# Nanobody mutants against Cmr5

The target is the type III-B CRISPR module-associated protein Cmr5 from Thermus.

Target sequence: MRTRSQLWAQGAYERVKEAAQKGGTWAEDYQTMALKFPVLVRQAGLAQALAFVDSRGKEAHKRFLDDLAQVLGRKGGRELAEEALRAELLLYLRLTREVLQASGWFKRFAQALIEGAS

Starting nanobody, numbered sequentially along the chain: DVQLVESGGGSVQAGGSLRLSCAASGKILLSYDMGWFRQAPGKEREGVAAGDALTGVTYYADSVKGRFTVSLDNAENTVYLQMNSLKPEDTALYYCAAVRARAEITLRPEEYKYWGQGTQVTVSS

Modelled complex:
Amino acid sequence: MRTRSQLWAQGAYERVKEAAQKGGTWAEDYQTMALKFPVLVRQAGLAQALAFVDSRGKEAHKRFLDDLAQVLGRKGGRELAEEALRAELLLYLRLTREVLQASGWFKRFAQALIEGAS
Amino acid sequence: DVQLVESGGGSVQAGGSLRLSCAASGKILLSYDMGWFRQAPGKEREGVAAGDALTGVTYYADSVKGRFTVSLDNAENTVYLQMNSLKPEDTALYYCAAVRARAEITLRPEEYKYWGQGTQVTVSS
């Protein structure tokens, strides 16, 4: 039996590896969102961060959100965003903590597996 | 490649205001950290302000805090520097610069890859 964090790490690794294989500007945009999303959540809050990416993100940014949501057991980023809008305070705080923890794995693997733009 | 074009420079009396613009080629603001730099004659290029359109985080040199504001308009792919309460020591050639976004914003010029040609700001006493 693996911990929840180990399962999230495995899920993040597989998805970031796939994103890295796409290469080019697409992979760089995915990496950018993986690096910046934890900061966006801390600065703006979970619901606003999810809505911002859904409304203004490029395709690769939205894919990062879908990948994160799927690691957390949701169908995609829109479902996660809707959940954040409906959640009462305790659930919202728990969801925020889980998003930050899982996104930390995405950030680490994006730094390791996706070559940054020089 | 990223191409950056500054505009809005000019001459103004001390205490006045100017607004600089930096138009970027392509839709880059969600993928790049953007910065404003300046260079006075005989001095090294120094960081003035930087911003990240994705997170809204901004960072300023101590010498301009409270007087200068960087803003980023993703829809127009343009970065602005509002300069208020200008002083003669703000006289310099001002540059817009970009670098692929990182975890933290920096004002170190050597970290930035793409540069505009600059726009002159002159503040007379």

All structures and binding outcomes here come from computation rather than experiment.

## CDR1 and CDR2

The first mutant combines L30→Y in the nanobody's CDR1 with L54→P in CDR2, and predicted binding is greatly reduced. In the starting design, both leucines lie against target F52, with L30 also reaching target H61 and L54 reaching target M33 and K36. The mutant cannot be placed reliably. Tyrosine adds bulk and proline constrains the backbone, so either could disturb this packing.

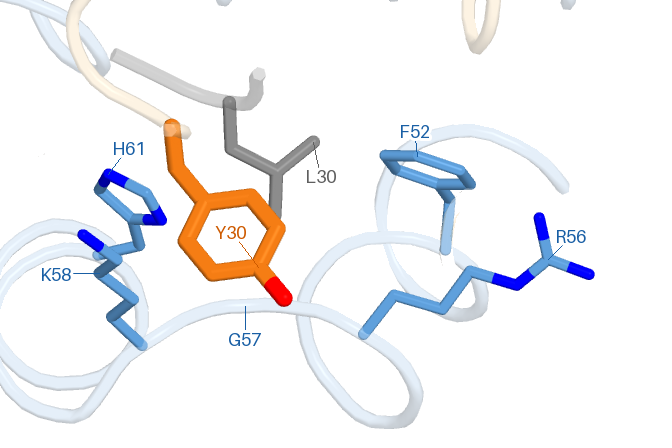
L30→Y overlaid on the starting pose near target F52, K58 and H61, with the old side chain gray, the new one orange and target residues blue. Here and below, any dashes link polar atoms that lie close in one sampled model; the text follows the consensus of the predictions, so the two can differ.

With V57→I alone in CDR2, predicted binding is essentially unchanged. Isoleucine rests against target Q43 as valine does, and its extra carbon finds no new partner. The starting design remains the current lead.

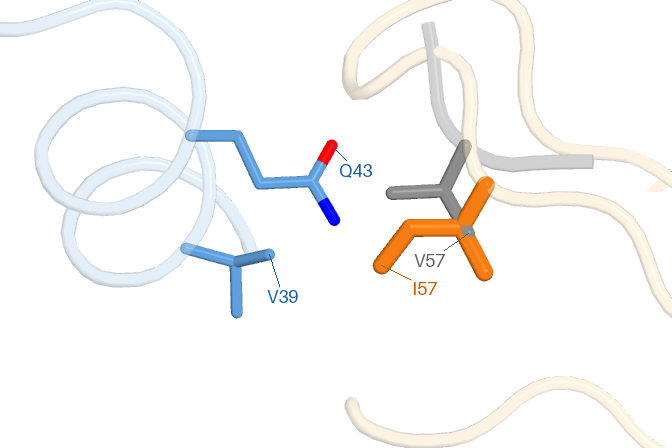
V57→I beside target V39 and Q43.

## CDR3

K113→D reduces predicted binding. The lysine lies against the target's terminal S118 and hydrogen-bonds to its backbone, whereas the mutant has no dependable pose. Aspartate is shorter and cannot donate that bond, which may explain the loss.

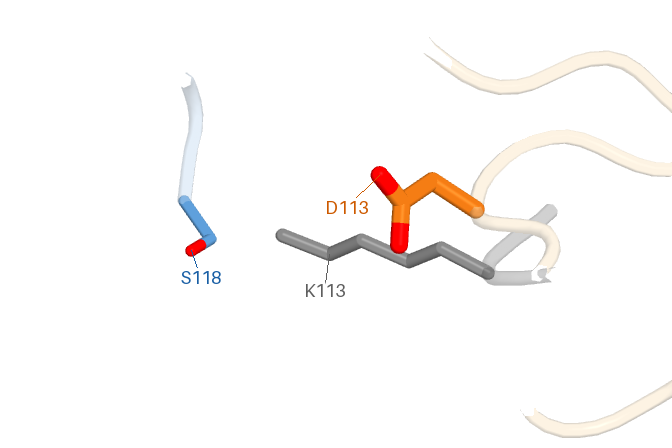
K113→D beside target S118.

Predicted binding is also reduced by A103→P. The alanine only grazes target K36 and K107, so its contacts say little about why the mutant's placement becomes uncertain. Proline may restrict the shape of the loop.

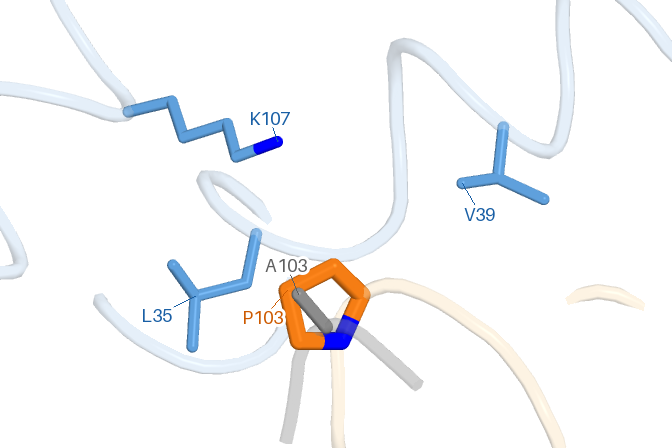
A103→P near target L35, V39 and K107.

## CDR1 and CDR2 along the target helices

Pairing S31→N in CDR1 with V57→I greatly improves predicted binding, and this mutant becomes the current lead. Serine hydrogen-bonds to target D29, while the longer asparagine amide reaches both D29 and T32. I57 now meets target V39 as well as Q43.

Elsewhere, nanobody L54 gains contact with target T32, and R100 forms hydrogen bonds to target Q31 and the E28 backbone. Nanobody L30 and L54 leave target F52, and K27 loses its backbone bond to target K58. Since V57→I alone makes little difference, N31 is the likelier source of the gain, although the mutations may cooperate.

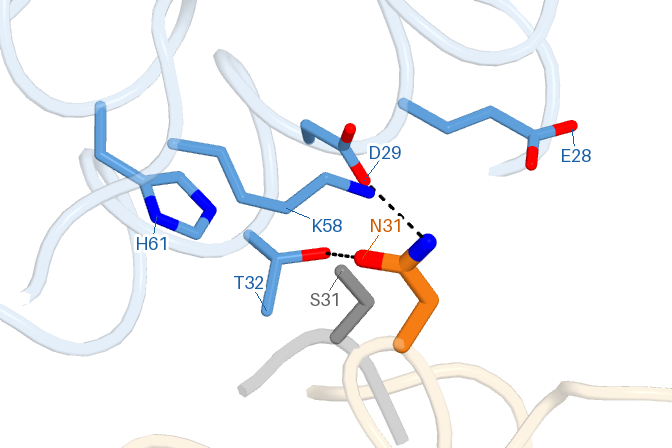
S31→N with target E28, D29 and T32.

The CDR2 mutations T55→D and Y59→F together sharply reduce predicted binding. T55 sits against target K36 and L40, Y59 only brushes target Q43, and no reliable complex emerges for the mutant. A charge beside L40 may be costly, but the loss of the tyrosine hydroxyl could also contribute.

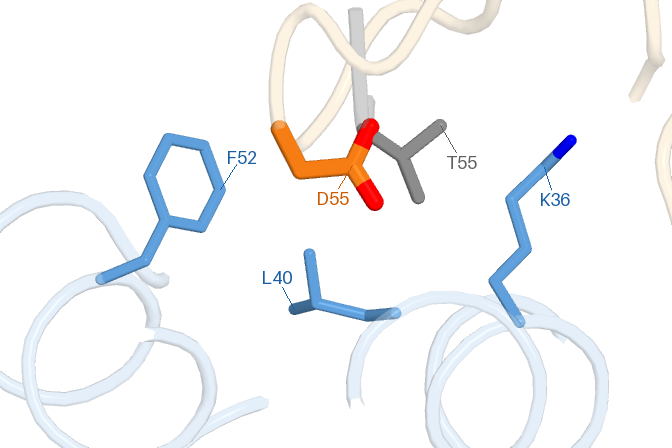
T55→D near target K36, L40 and F52.

For L30→W with I57→L, predicted binding is reduced. Tryptophan lies against target K58 and H61, where L30 has only marginal contact with target T32 and K58. L57 keeps target V39 and Q43, and nanobody R100 gains target A117. These contacts do not explain the decline, and neither mutation can be singled out.

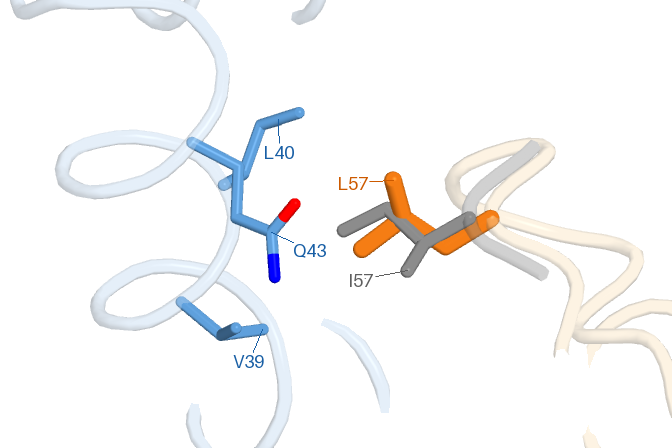
I57→L beside target V39, L40 and Q43.

A mutant carrying D52→N and I57→D in CDR2 has reduced predicted binding. Nanobody D52 forms a salt bridge with target K36, and I57 covers target V39 and Q43. The mutant adopts a different pose, with N52 just skimming target F52 and R56, and D57 pairing with R56. That new salt bridge apparently does not make up for the original arrangement.

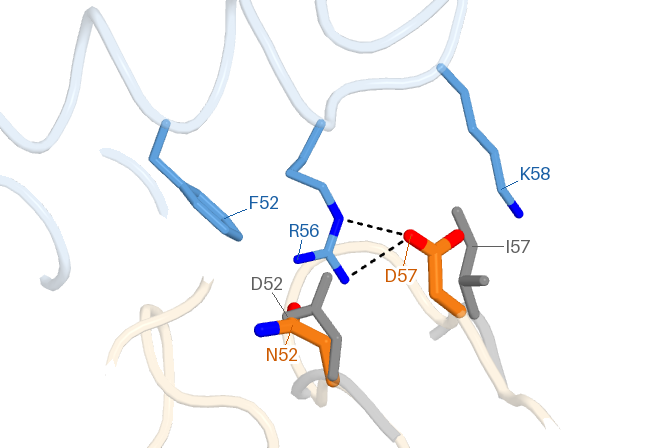
I57→D and D52→N near target F52, R56 and K58, with the earlier binder overlaid on the new pose.

## Polar and nonpolar contacts across the loops

Predicted binding is strongly reduced when N31→V accompanies A103→L. Valine cannot make the asparagine's hydrogen bonds to target D29 and T32, and leucine adds bulk where A103 already touches target K107. Either could account for the absence of a well-defined pose.

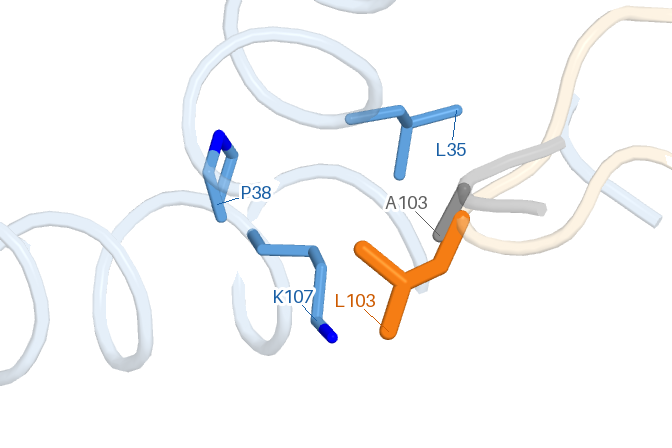
A103→L overlaid on the earlier pose near target L35, P38 and K107.

I57→N by itself greatly reduces predicted binding. A polar amide replaces the hydrocarbon lying against target V39 and Q43, and the complex is no longer modelled with confidence. Given that valine and isoleucine are both accepted, this site appears to prefer a nonpolar side chain.

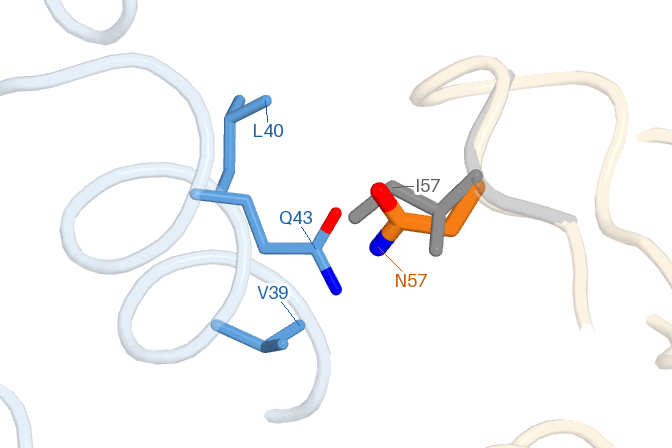
I57→N overlaid on the earlier pose beside target V39, L40 and Q43.

Combining L30→I with R100→L in CDR3 leaves predicted binding much reduced. L30 makes little contact, whereas R100 hydrogen-bonds to target Q31, T32 and the E28 backbone. Leucine offers none of these bonds, a plausible reason for the unresolved pose, though an effect of I30 cannot be excluded.

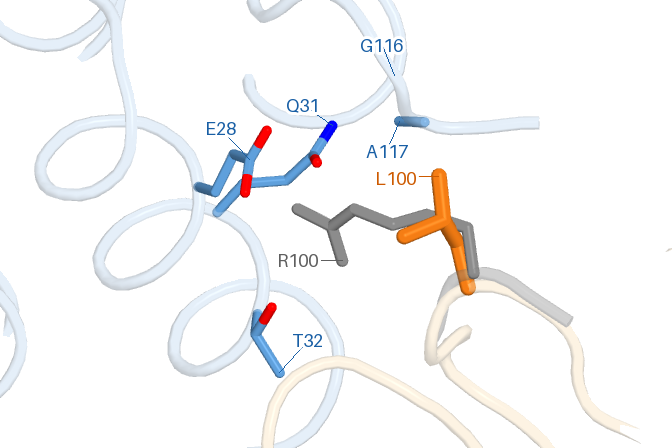
R100→L overlaid on the earlier pose near target E28, Q31 and T32.

With D52→E and R100→Y, predicted binding is again greatly reduced. Glutamate keeps the charge that pairs with target K36 but lengthens the side chain, and tyrosine lacks arginine's positive charge and multiple hydrogen-bond donors. No trustworthy pose is available to show which matters more.

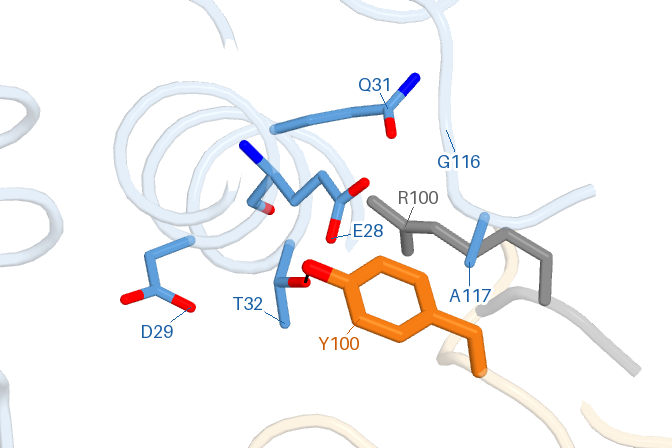
R100→Y near target E28, D29, Q31 and T32.

## Around target K36 and K58

D52→S improves predicted binding, and the mutant becomes the current lead, retaining N31 and I57. Serine gives up the salt bridge to target K36 and has only slight contact with it, while nanobody I57 loses target V39. The contacts therefore do not explain the gain. One possibility is that nanobody D33, which also pairs with K36, makes another acid here unnecessary and costly to bury.

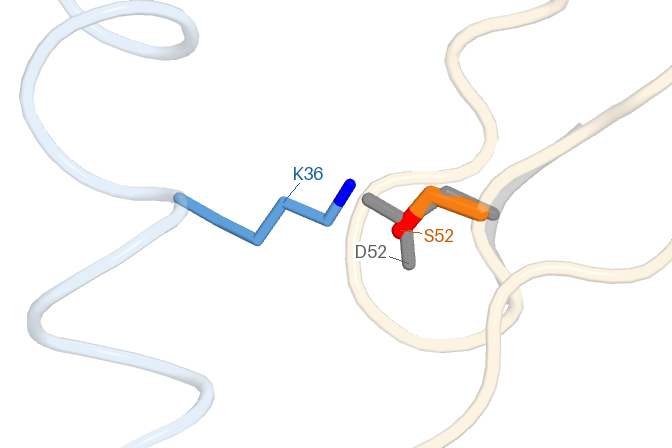
D52→S beside target K36.

Introducing L30→W and S52→L greatly reduces predicted binding. Tryptophan extends the contact at position 30 from target K58 to R56 and H61, and L52 reaches target V39. Nanobody I57 regains target V39, and L54 gains target H61 but loses K36, while N31 no longer lies against target E28. The larger side chains may push the loops away from their preferred fit, although their separate effects are unknown.

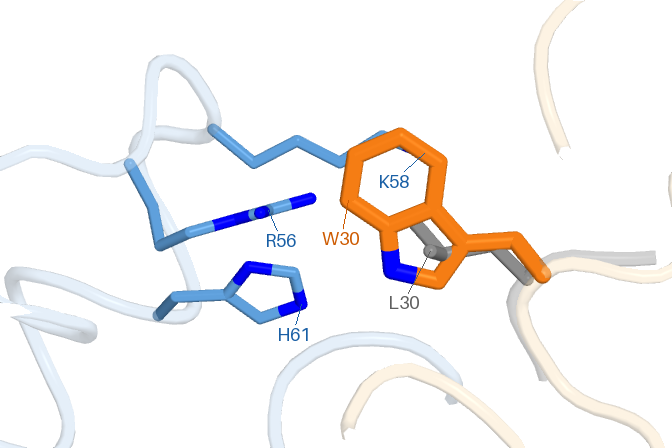
L30→W near target R56, K58 and H61.

With A101→F in CDR3, predicted binding is severely reduced. The alanine lies at the edge of contact with target T32, L35 and K36, and the mutant cannot be positioned with confidence. The gap is probably too small for a phenyl ring.

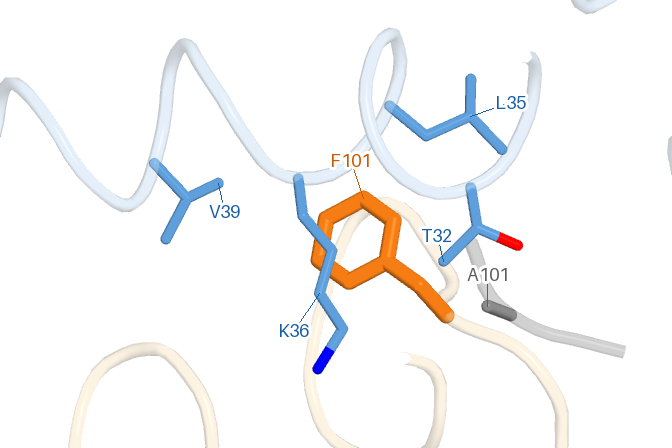
A101→F near target T32, L35, K36 and V39.

## The resulting interface

The best design carries S31→N, D52→S and V57→I. Its predicted binding is greatly improved over the start, and its interface is modelled with confidence.

Final sequence: DVQLVESGGGSVQAGGSLRLSCAASGKILLNYDMGWFRQAPGKEREGVAAGSALTGITYYADSVKGRFTVSLDNAENTVYLQMNSLKPEDTALYYCAAVRARAEITLRPEEYKYWGQGTQVTVSS

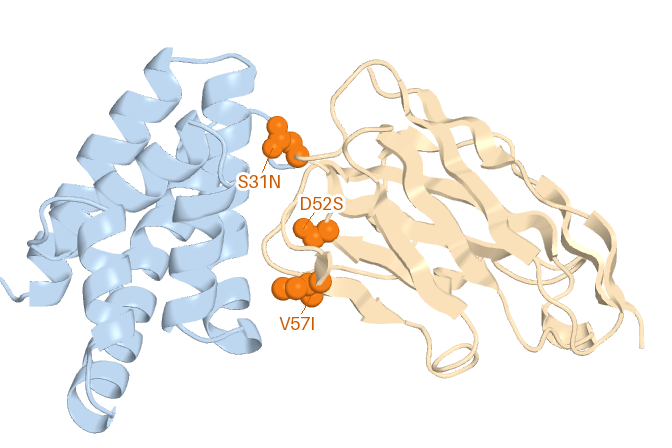
The final complex, with the target pale blue, the nanobody pale orange and the side chains that differ from the start as orange spheres.

The predictions favor hydrogen-bonding side chains facing the target's E28–T32 stretch. Nanobody N31 bonds to target D29 and T32, and R100 bonds to target Q31 and the G116 backbone. Target K36 is held by a salt bridge from nanobody D33, a backbone hydrogen bond from R102, and packing from L54 and T55. Nanobody E104 pairs with target R42. Positions 33, 102 and 104 are never mutated, so their importance rests on the model alone.

The predictions also favor a branched nonpolar residue at nanobody position 57, against target L40 and Q43, along with serine over aspartate at 52 and alanine at 101 and 103. The clearest changes to avoid are asparagine at 57, phenylalanine at 101, proline at 103 and aspartate at 113. Aromatic residues at 30 and replacements of R100 also accompany reduced predicted binding, though only in double mutants.